Target, a tail protein from metagenomes: MPGETDQVKWRGVRPIYGIRGVWPAIDAVRVEAWKSAVGVAIETIYTVPANKKLFIASCFISSRLSANAACYGQVIVTDSGAVVKVYPYIHEYEIAGQMATGMYYMPALEAEAGWLVKVKSSHADLIATGIIHGWLEDA

Starting minibinder: QKYSPKVSIQEAQQILVQLQQEGKDNPEIRREARRELKRFKQQAAEQTDGSARMELARELIANLEENLQ

Structure prediction before any mutation:
């Protein structure tokens, strides 16, 4: 099968939005997951299954701050030993109220098997709900 | 009485994302990130308060340093 087995590498130039993480593989499994961190807390949104890789296409934080306070909500990705590997999204708050903010990633962010996607709330008066969308592929 | 620019949490976070996506094998991205890291460190040194925002900024700076080693 000439052409299909020809590993044509871009000539020293990687496509900006390209081959990896732009389009799910045909057998990719959709992931939609969320979790709330209430007060000063960190909670796990999603654990990447063994032998899989997670592609994070978007990450949002939906928040409620019950009193004026300088604080933040944060989504992080850690390995199984709690070492932070990626900081997908962070939002700062100050004025009481509710809001939702987030990002889309092109190409998607990658998380390895066994890694954990977590949401953190930095303040007693904050509820931060971390929401991710993406897909799984074989590692 | 000059307004001192604050460390941009959003800019620092975006650089971390870019390093994760493309930075391992791209010297230009890494060089730019090192330049931005130097700027962030200077800005943080000019901001001595212990606010949650500055704690987060310092955490992001430390993570940038780790990723650029």
């Amino acid at each position: 099968m000439p052409g299909e087995t020809d590993q044509v590498k871009w000539r020293g130039v990687r496509p900006i939005y390209g081959i990896r993480g732009v389009w799910p593989a045909i057998d990719a499994v959709r992931v939609e997951a969320w979790k709330s961190a209430v007060g000063v807390a960190i909670e796990t949104i999603y654990t990447v299954p063994a032998n899989k890789k997670l592609f994070i296409a978007s990450c949002f934080i939906s928040s409620r701050l019950s009193a004026n306070a300088a604080c933040y909500g944060q989504v992080i990705v850690t390995d199984s030993g709690a070492v932070v590997k990626v900081y997908p999204y962070i939002h700062e708050y100050e004025i009481a109220g509710q809001m939702a903010t987030g990002m889309y990633y092109m190409p998607a962010l990658e998380a390895e098997a066994g890694w954990l996607v977590k949401v953190k709330s930095s303040h007693a008066d904050l509820i931060a709900t971390g929401i991710i969308h993406g897909w799984l592929e074989d590692a | 009485q000059k307004y001192s620019p604050k460390v941009s949490i959003q800019e620092a976070q975006q650089i971390l994302v870019q390093l994760q996506q493309e930075g391992k094998d791209n010297p230009e991205i890494r060089r730019e990130a090192r330049r931005e890291l130097k700027r962030f460190k200077q800005q943080a040194a000019e901001q001595t308060d212990g606010s949650a925002r500055m704690e987060l900024a310092r955490e992001l700076i430390a993570n940038l340093e780790e990723n650029l080693q």

The site spans target strands and loops. Binder helices 1 and 3 meet the target's Tyr87, Ile90 and Glu92, and helix 1 extends toward Tyr105 and Pro107. Residues named here belong to the binder up to number 69, and to the target from 70 onward. All structures and binding outcomes are computed predictions, not measurements.

Each step mutates the reference, the best design so far.

## Step 1: Positions 52 and 59

What happens with valine in place of Ala52, which grazes target Tyr72, and alanine in place of Glu59, which lies against Tyr87 and hydrogen-bonds to it?

Result: Binding is predicted to be far weaker, with no reliable pose. Losing the hydrogen bond or putting branched valine in a helix could be responsible.

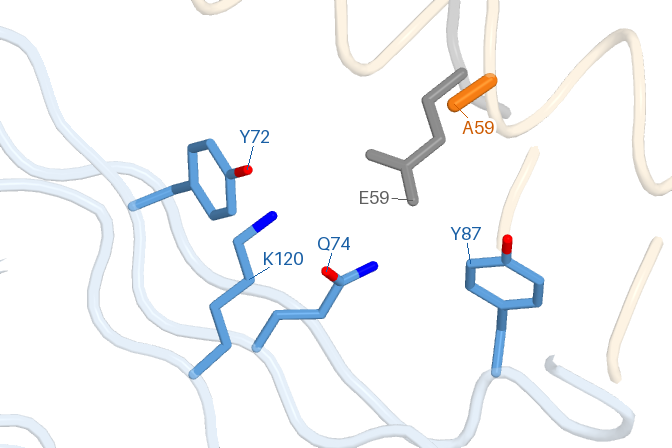
Alanine (orange) in place of Glu59 (gray), with target Tyr72 and Tyr87 (blue). Here and below, any dashes link polar atoms that lie close in one sampled model; only those that persist from model to model count as bonds in the text.

## Step 2: Positions 9, 21 and 60

What about asparagine in place of Ile9, leucine in place of Gln21 and tyrosine in place of Leu60? Ile9 and Leu60 touch target Ile90, while Gln21 hydrogen-bonds to Pro107's backbone.

Result: The variant comes out behind in the prediction, its placement uncertain. Leucine cannot make Gln21's bond, and added polarity may suit Ile90 poorly.

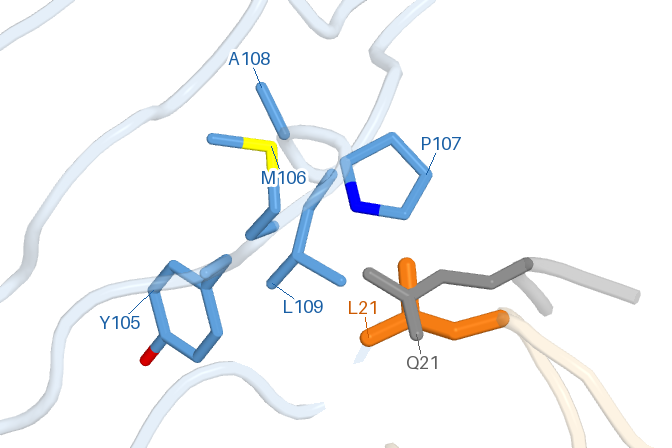
Leucine in place of Gln21, with target Pro107 and Leu109.

## Step 3: Positions 18 and 20

How does helix 1 fare with alanine in place of Gln18, which lacks lasting target contact, and tyrosine in place of Gln20, which touches Val86?

Result: This design is predicted to bind more tightly and becomes the reference. Tyr20 keeps the Val86 contact and hydrogen-bonds to Glu110's backbone. That may help, as may helix-favoring Ala18.

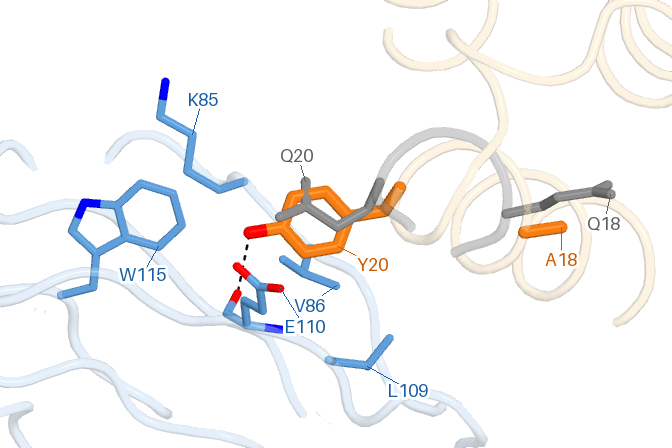
Tyrosine in place of Gln20 and alanine in place of Gln18, with target Val86 and Glu110.

## Step 4: Positions 48 and 63

What follows from proline in place of Thr48, in a loop off the interface, and histidine in place of Asn63, which hydrogen-bonds to target Tyr87?

Result: The pair is expected to hurt badly, and no dependable pose emerges. Proline may distort the loop, or histidine may disturb the Tyr87 contact.

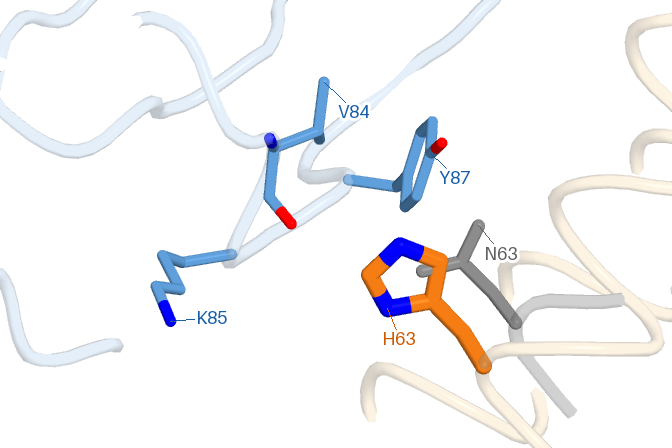
Histidine in place of Asn63, with target Lys85 and Tyr87.

## Step 5: Positions 31, 52 and 63

What if histidine in place of Asn63 comes with glutamate in place of Arg31, off the interface, and proline in place of Ala52, beside target Tyr72?

Result: The trio comes out ahead in the prediction and is kept. His63 touches Tyr87 and Lys85, hydrogen-bonding to the latter's backbone. Tyr20 reaches Leu109 and switches its backbone bond to Tyr87. Histidine is tolerated here, casting suspicion on Pro48 in step 4.

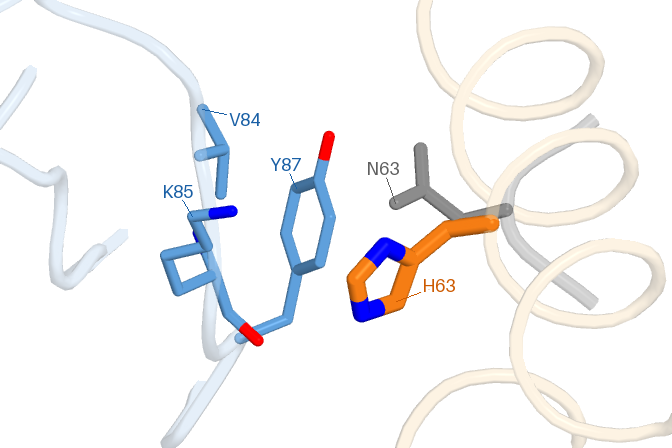
Histidine in place of Asn63, with target Val84, Lys85 and Tyr87.

## Step 6: Positions 20, 52 and 56

What about glutamate in place of Tyr20, phenylalanine in place of Pro52 and glutamine in place of Leu56? Tyr20 rests on target Val86 and Leu109, Pro52 grazes Tyr72, and Leu56 contacts Tyr72 and Ile90.

Result: Predicted binding is much weaker, without a trustworthy pose. Polar replacements at 20 and 56 probably suit these hydrophobic patches poorly.

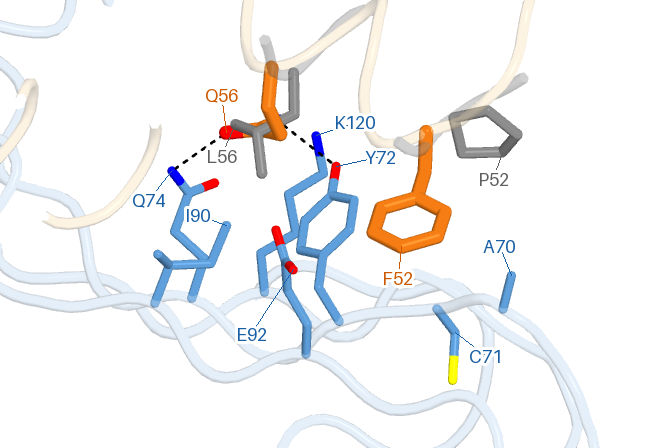
Glutamine in place of Leu56 and phenylalanine in place of Pro52, with target Tyr72 and Ile90.

## Step 7: Positions 20, 56 and 59

How do those patches take histidine in place of Tyr20 and isoleucine in place of Leu56, alongside aspartate in place of Glu59, now just brushing target Tyr87?

Result: The variant falls far behind in the prediction. His20 and Ile56 keep their predecessors' packing partners, but Leu60 loses Ile90 and His63 loses Lys85. Small changes in shape may unsettle helix 3.

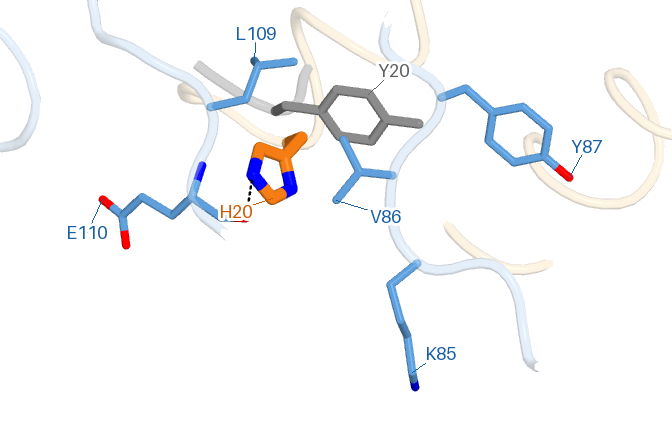
Histidine in place of Tyr20, with target Val86, Leu109 and Glu110.

## Step 8: Positions 53 and 59

What comes of alanine in place of Arg53, the salt-bridge partner of target Glu92, and phenylalanine in place of Glu59, beside Tyr87?

Result: These mutations are expected to hurt greatly, leaving the pose unresolved. The lost charge pair is a plausible cause, as is phenylalanine's bulk.

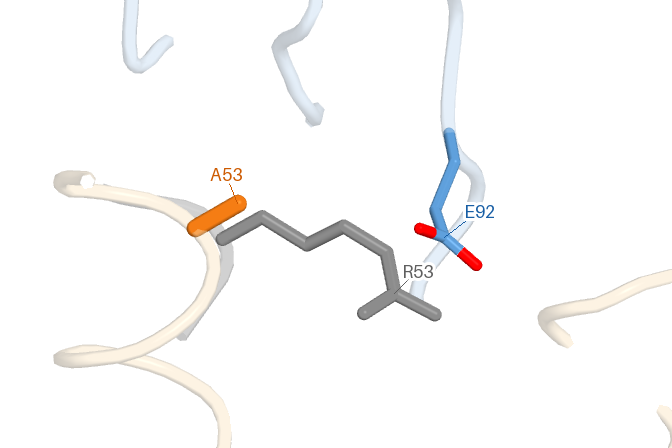
Alanine in place of Arg53, overlaid on the reference pose, with target Glu92.

## Step 9: Positions 6, 20 and 56

What about tyrosine in place of Lys6, off the interface, isoleucine in place of Tyr20, on target Val86 and Leu109, and methionine in place of Leu56, on Tyr72 and Ile90?

Result: The design is predicted to bind far more weakly, in a different pose. Ile20 has no stable contact, and Met56 trades Tyr72 for Tyr87, suggesting that hydrophobicity alone is insufficient.

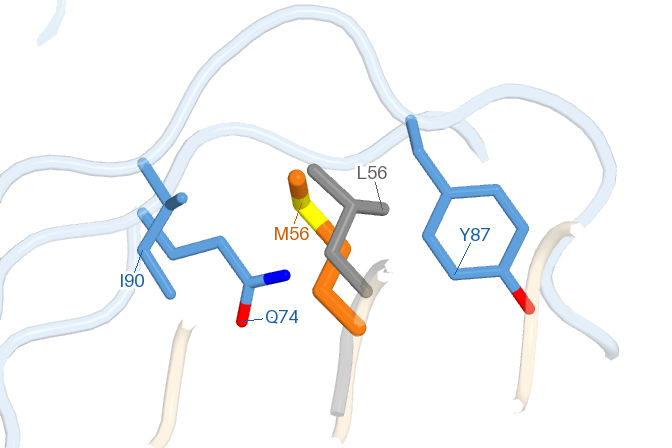
Methionine in place of Leu56, with target Tyr87 and Ile90 and the old binder overlaid on the new pose.

## Step 10: Positions 22 and 66

Neither Glu22 nor Glu66 holds a target contact. What happens with phenylalanine in place of Glu22 and lysine in place of Glu66?

Result: The pair is expected to help and joins the reference. Phe22 settles against target Pro107, while His63 loses its bond to Lys85. Aromatic rings stack well on proline, a plausible benefit, though the altered charge could also contribute.

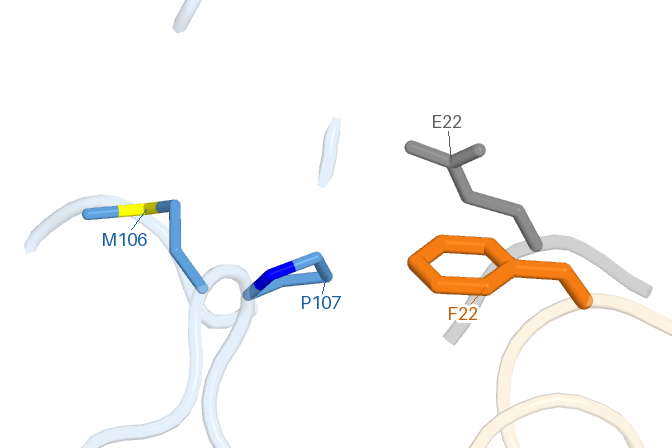
Phenylalanine in place of Glu22, with target Met106 and Pro107.

## Step 11: Positions 29 and 32

What about leucine in place of Ile29 and tyrosine in place of Glu32, both off the interface in helix 2?

Result: Predicted binding is essentially unchanged, so the reference stays. Neither new residue engages the target.

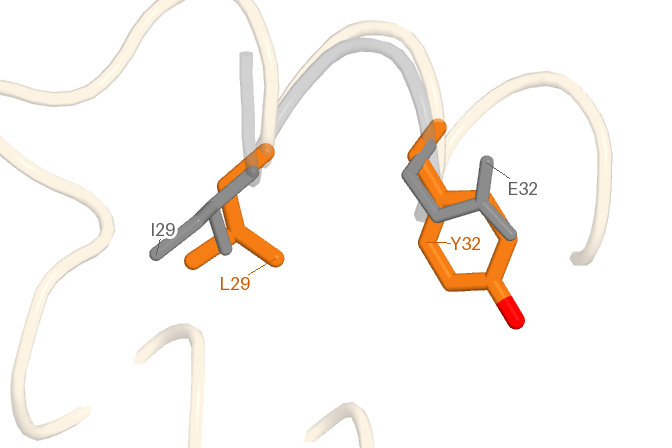
Leucine in place of Ile29 and tyrosine in place of Glu32, with no target residue nearby.

## Step 12: Positions 52, 56 and 59

How does helix 3 fare with phenylalanine in place of Pro52, lysine in place of Leu56 and asparagine in place of Glu59? Pro52 skims target Tyr72, Leu56 contacts Tyr72 and Ile90, and Glu59 again hydrogen-bonds to Tyr87.

Result: The prediction puts this variant far behind and cannot place it reliably. Burying lysine's charge against Ile90 may be costly, though no mutation is isolated.

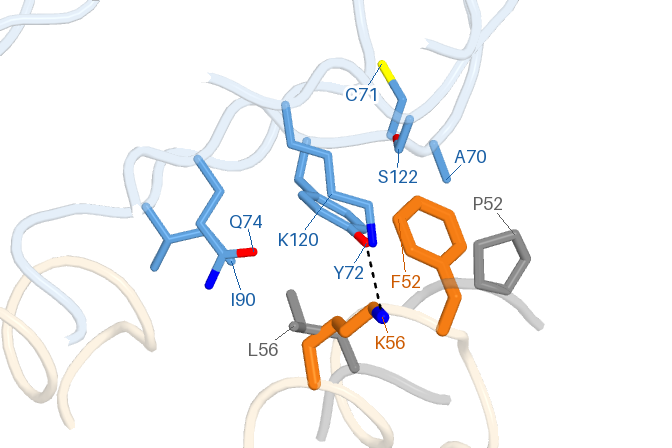
Lysine in place of Leu56 and phenylalanine in place of Pro52, with target Tyr72 and Ile90.

## Step 13: Positions 53 and 59

What follows from methionine in place of Arg53, paired with target Glu92, and aspartate in place of Glu59, bonded to Tyr87?

Result: Weaker binding is predicted. Met53 touches Cys71, Tyr72 and Glu92 but cannot form a salt bridge, and the shorter Asp59 hardly reaches Tyr87. Extra packing apparently fails to replace the polar interactions.

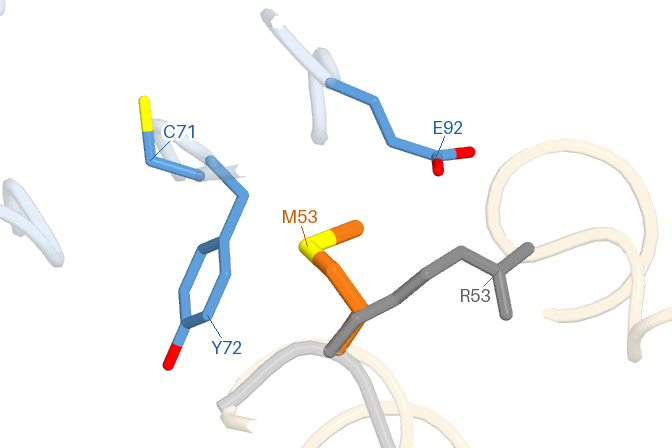
Methionine in place of Arg53, with target Cys71, Tyr72 and Glu92.

## Step 14: Positions 14, 36 and 42

What about arginine in place of Gln14, proline in place of Glu36 and arginine in place of Gln42? Only Gln14 meets the target, brushing Met103.

Result: This design is predicted to bind more tightly and becomes the reference. Arg14 also just brushes Met103 and the others stay clear, so the contacts do not explain the gain.

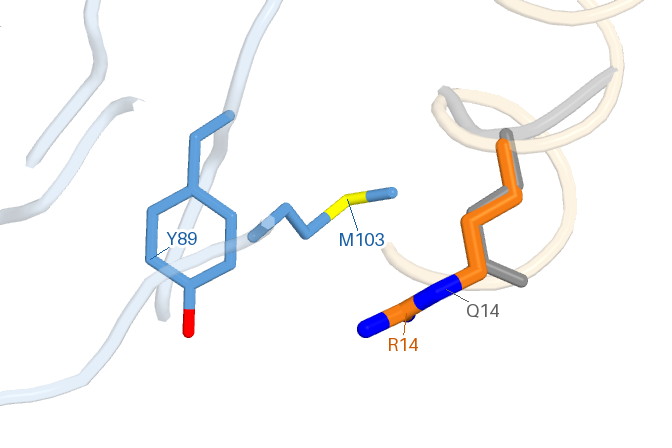
Arginine in place of Gln14, with target Tyr89 and Met103.

## Step 15: Positions 4 and 28

What comes of proline in place of Ser4, in a loop, and alanine in place of Glu28, in helix 2, both off the interface?

Result: The variant comes out about level in the prediction and is not kept. Neither position gains a contact.

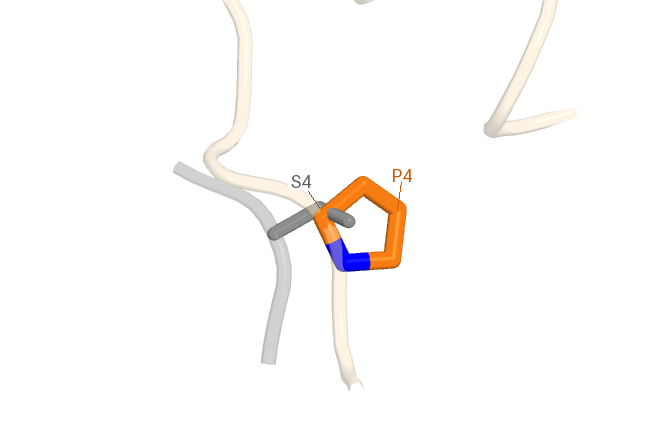
Proline in place of Ser4, with no target residue nearby.

## Step 16: Positions 16, 17 and 60

What happens with tyrosine in place of Leu16 and phenylalanine in place of both Val17 and Leu60? Both leucines touch target Tyr87, Leu60 also meets Ile90, and Val17 rests on Pro88 and Tyr105.

Result: Together they are expected to hurt severely. Tyr16 hydrogen-bonds to Tyr87's backbone and Phe17 adds Met103 and Leu109, but Phe60 and Gln13 lose Ile90. The larger rings may pry the binder from that residue.

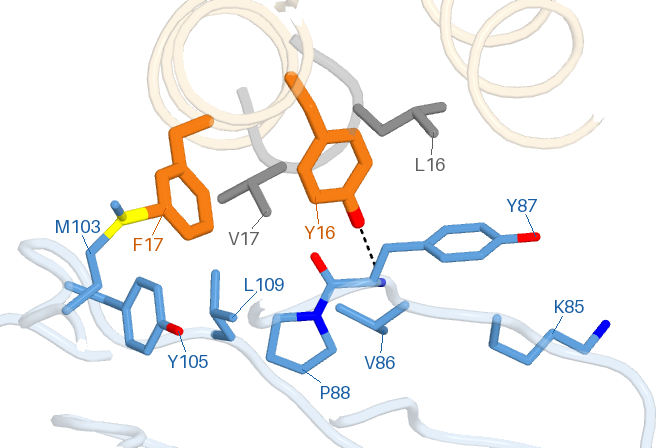
Phenylalanine in place of Val17 and tyrosine in place of Leu16, with target Tyr87, Met103 and Tyr105.

## What does this target want?

The best design, predicted to bind far more tightly than the start, combines steps 3, 5, 10 and 14: QKYSPKVSIQEAQRILVALYQFGKDNPEIREEARRPLKRFKRQAAEQTDGSPRMELARELIAHLEKNLQ

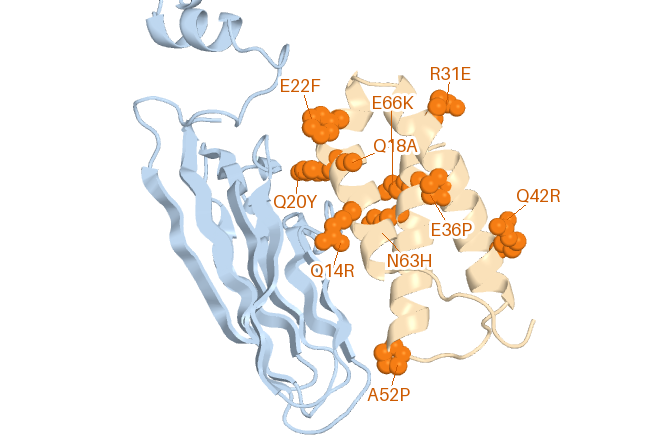
The final complex, with the target pale blue, the binder pale orange and mutated side chains as orange spheres.

The predictions favor aliphatic side chains at binder positions 9, 16, 56 and 60 over target Tyr87 and Ile90, with Val17 on Pro88 and Tyr105. Polar partners surround this core: Gln13 and Gln21 hydrogen-bond to target backbone, Glu59 and His63 bond to Tyr87, and Arg53 pairs with Glu92. Aromatic rings suit the edge, with Tyr20 on Val86 and Phe22 on Pro107.

They disfavor variants that put polar residues or larger rings in the core, or that replace Tyr20, Arg53, Leu56 or Glu59, even conservatively. Because the mutations came in groups, each preference remains an inference.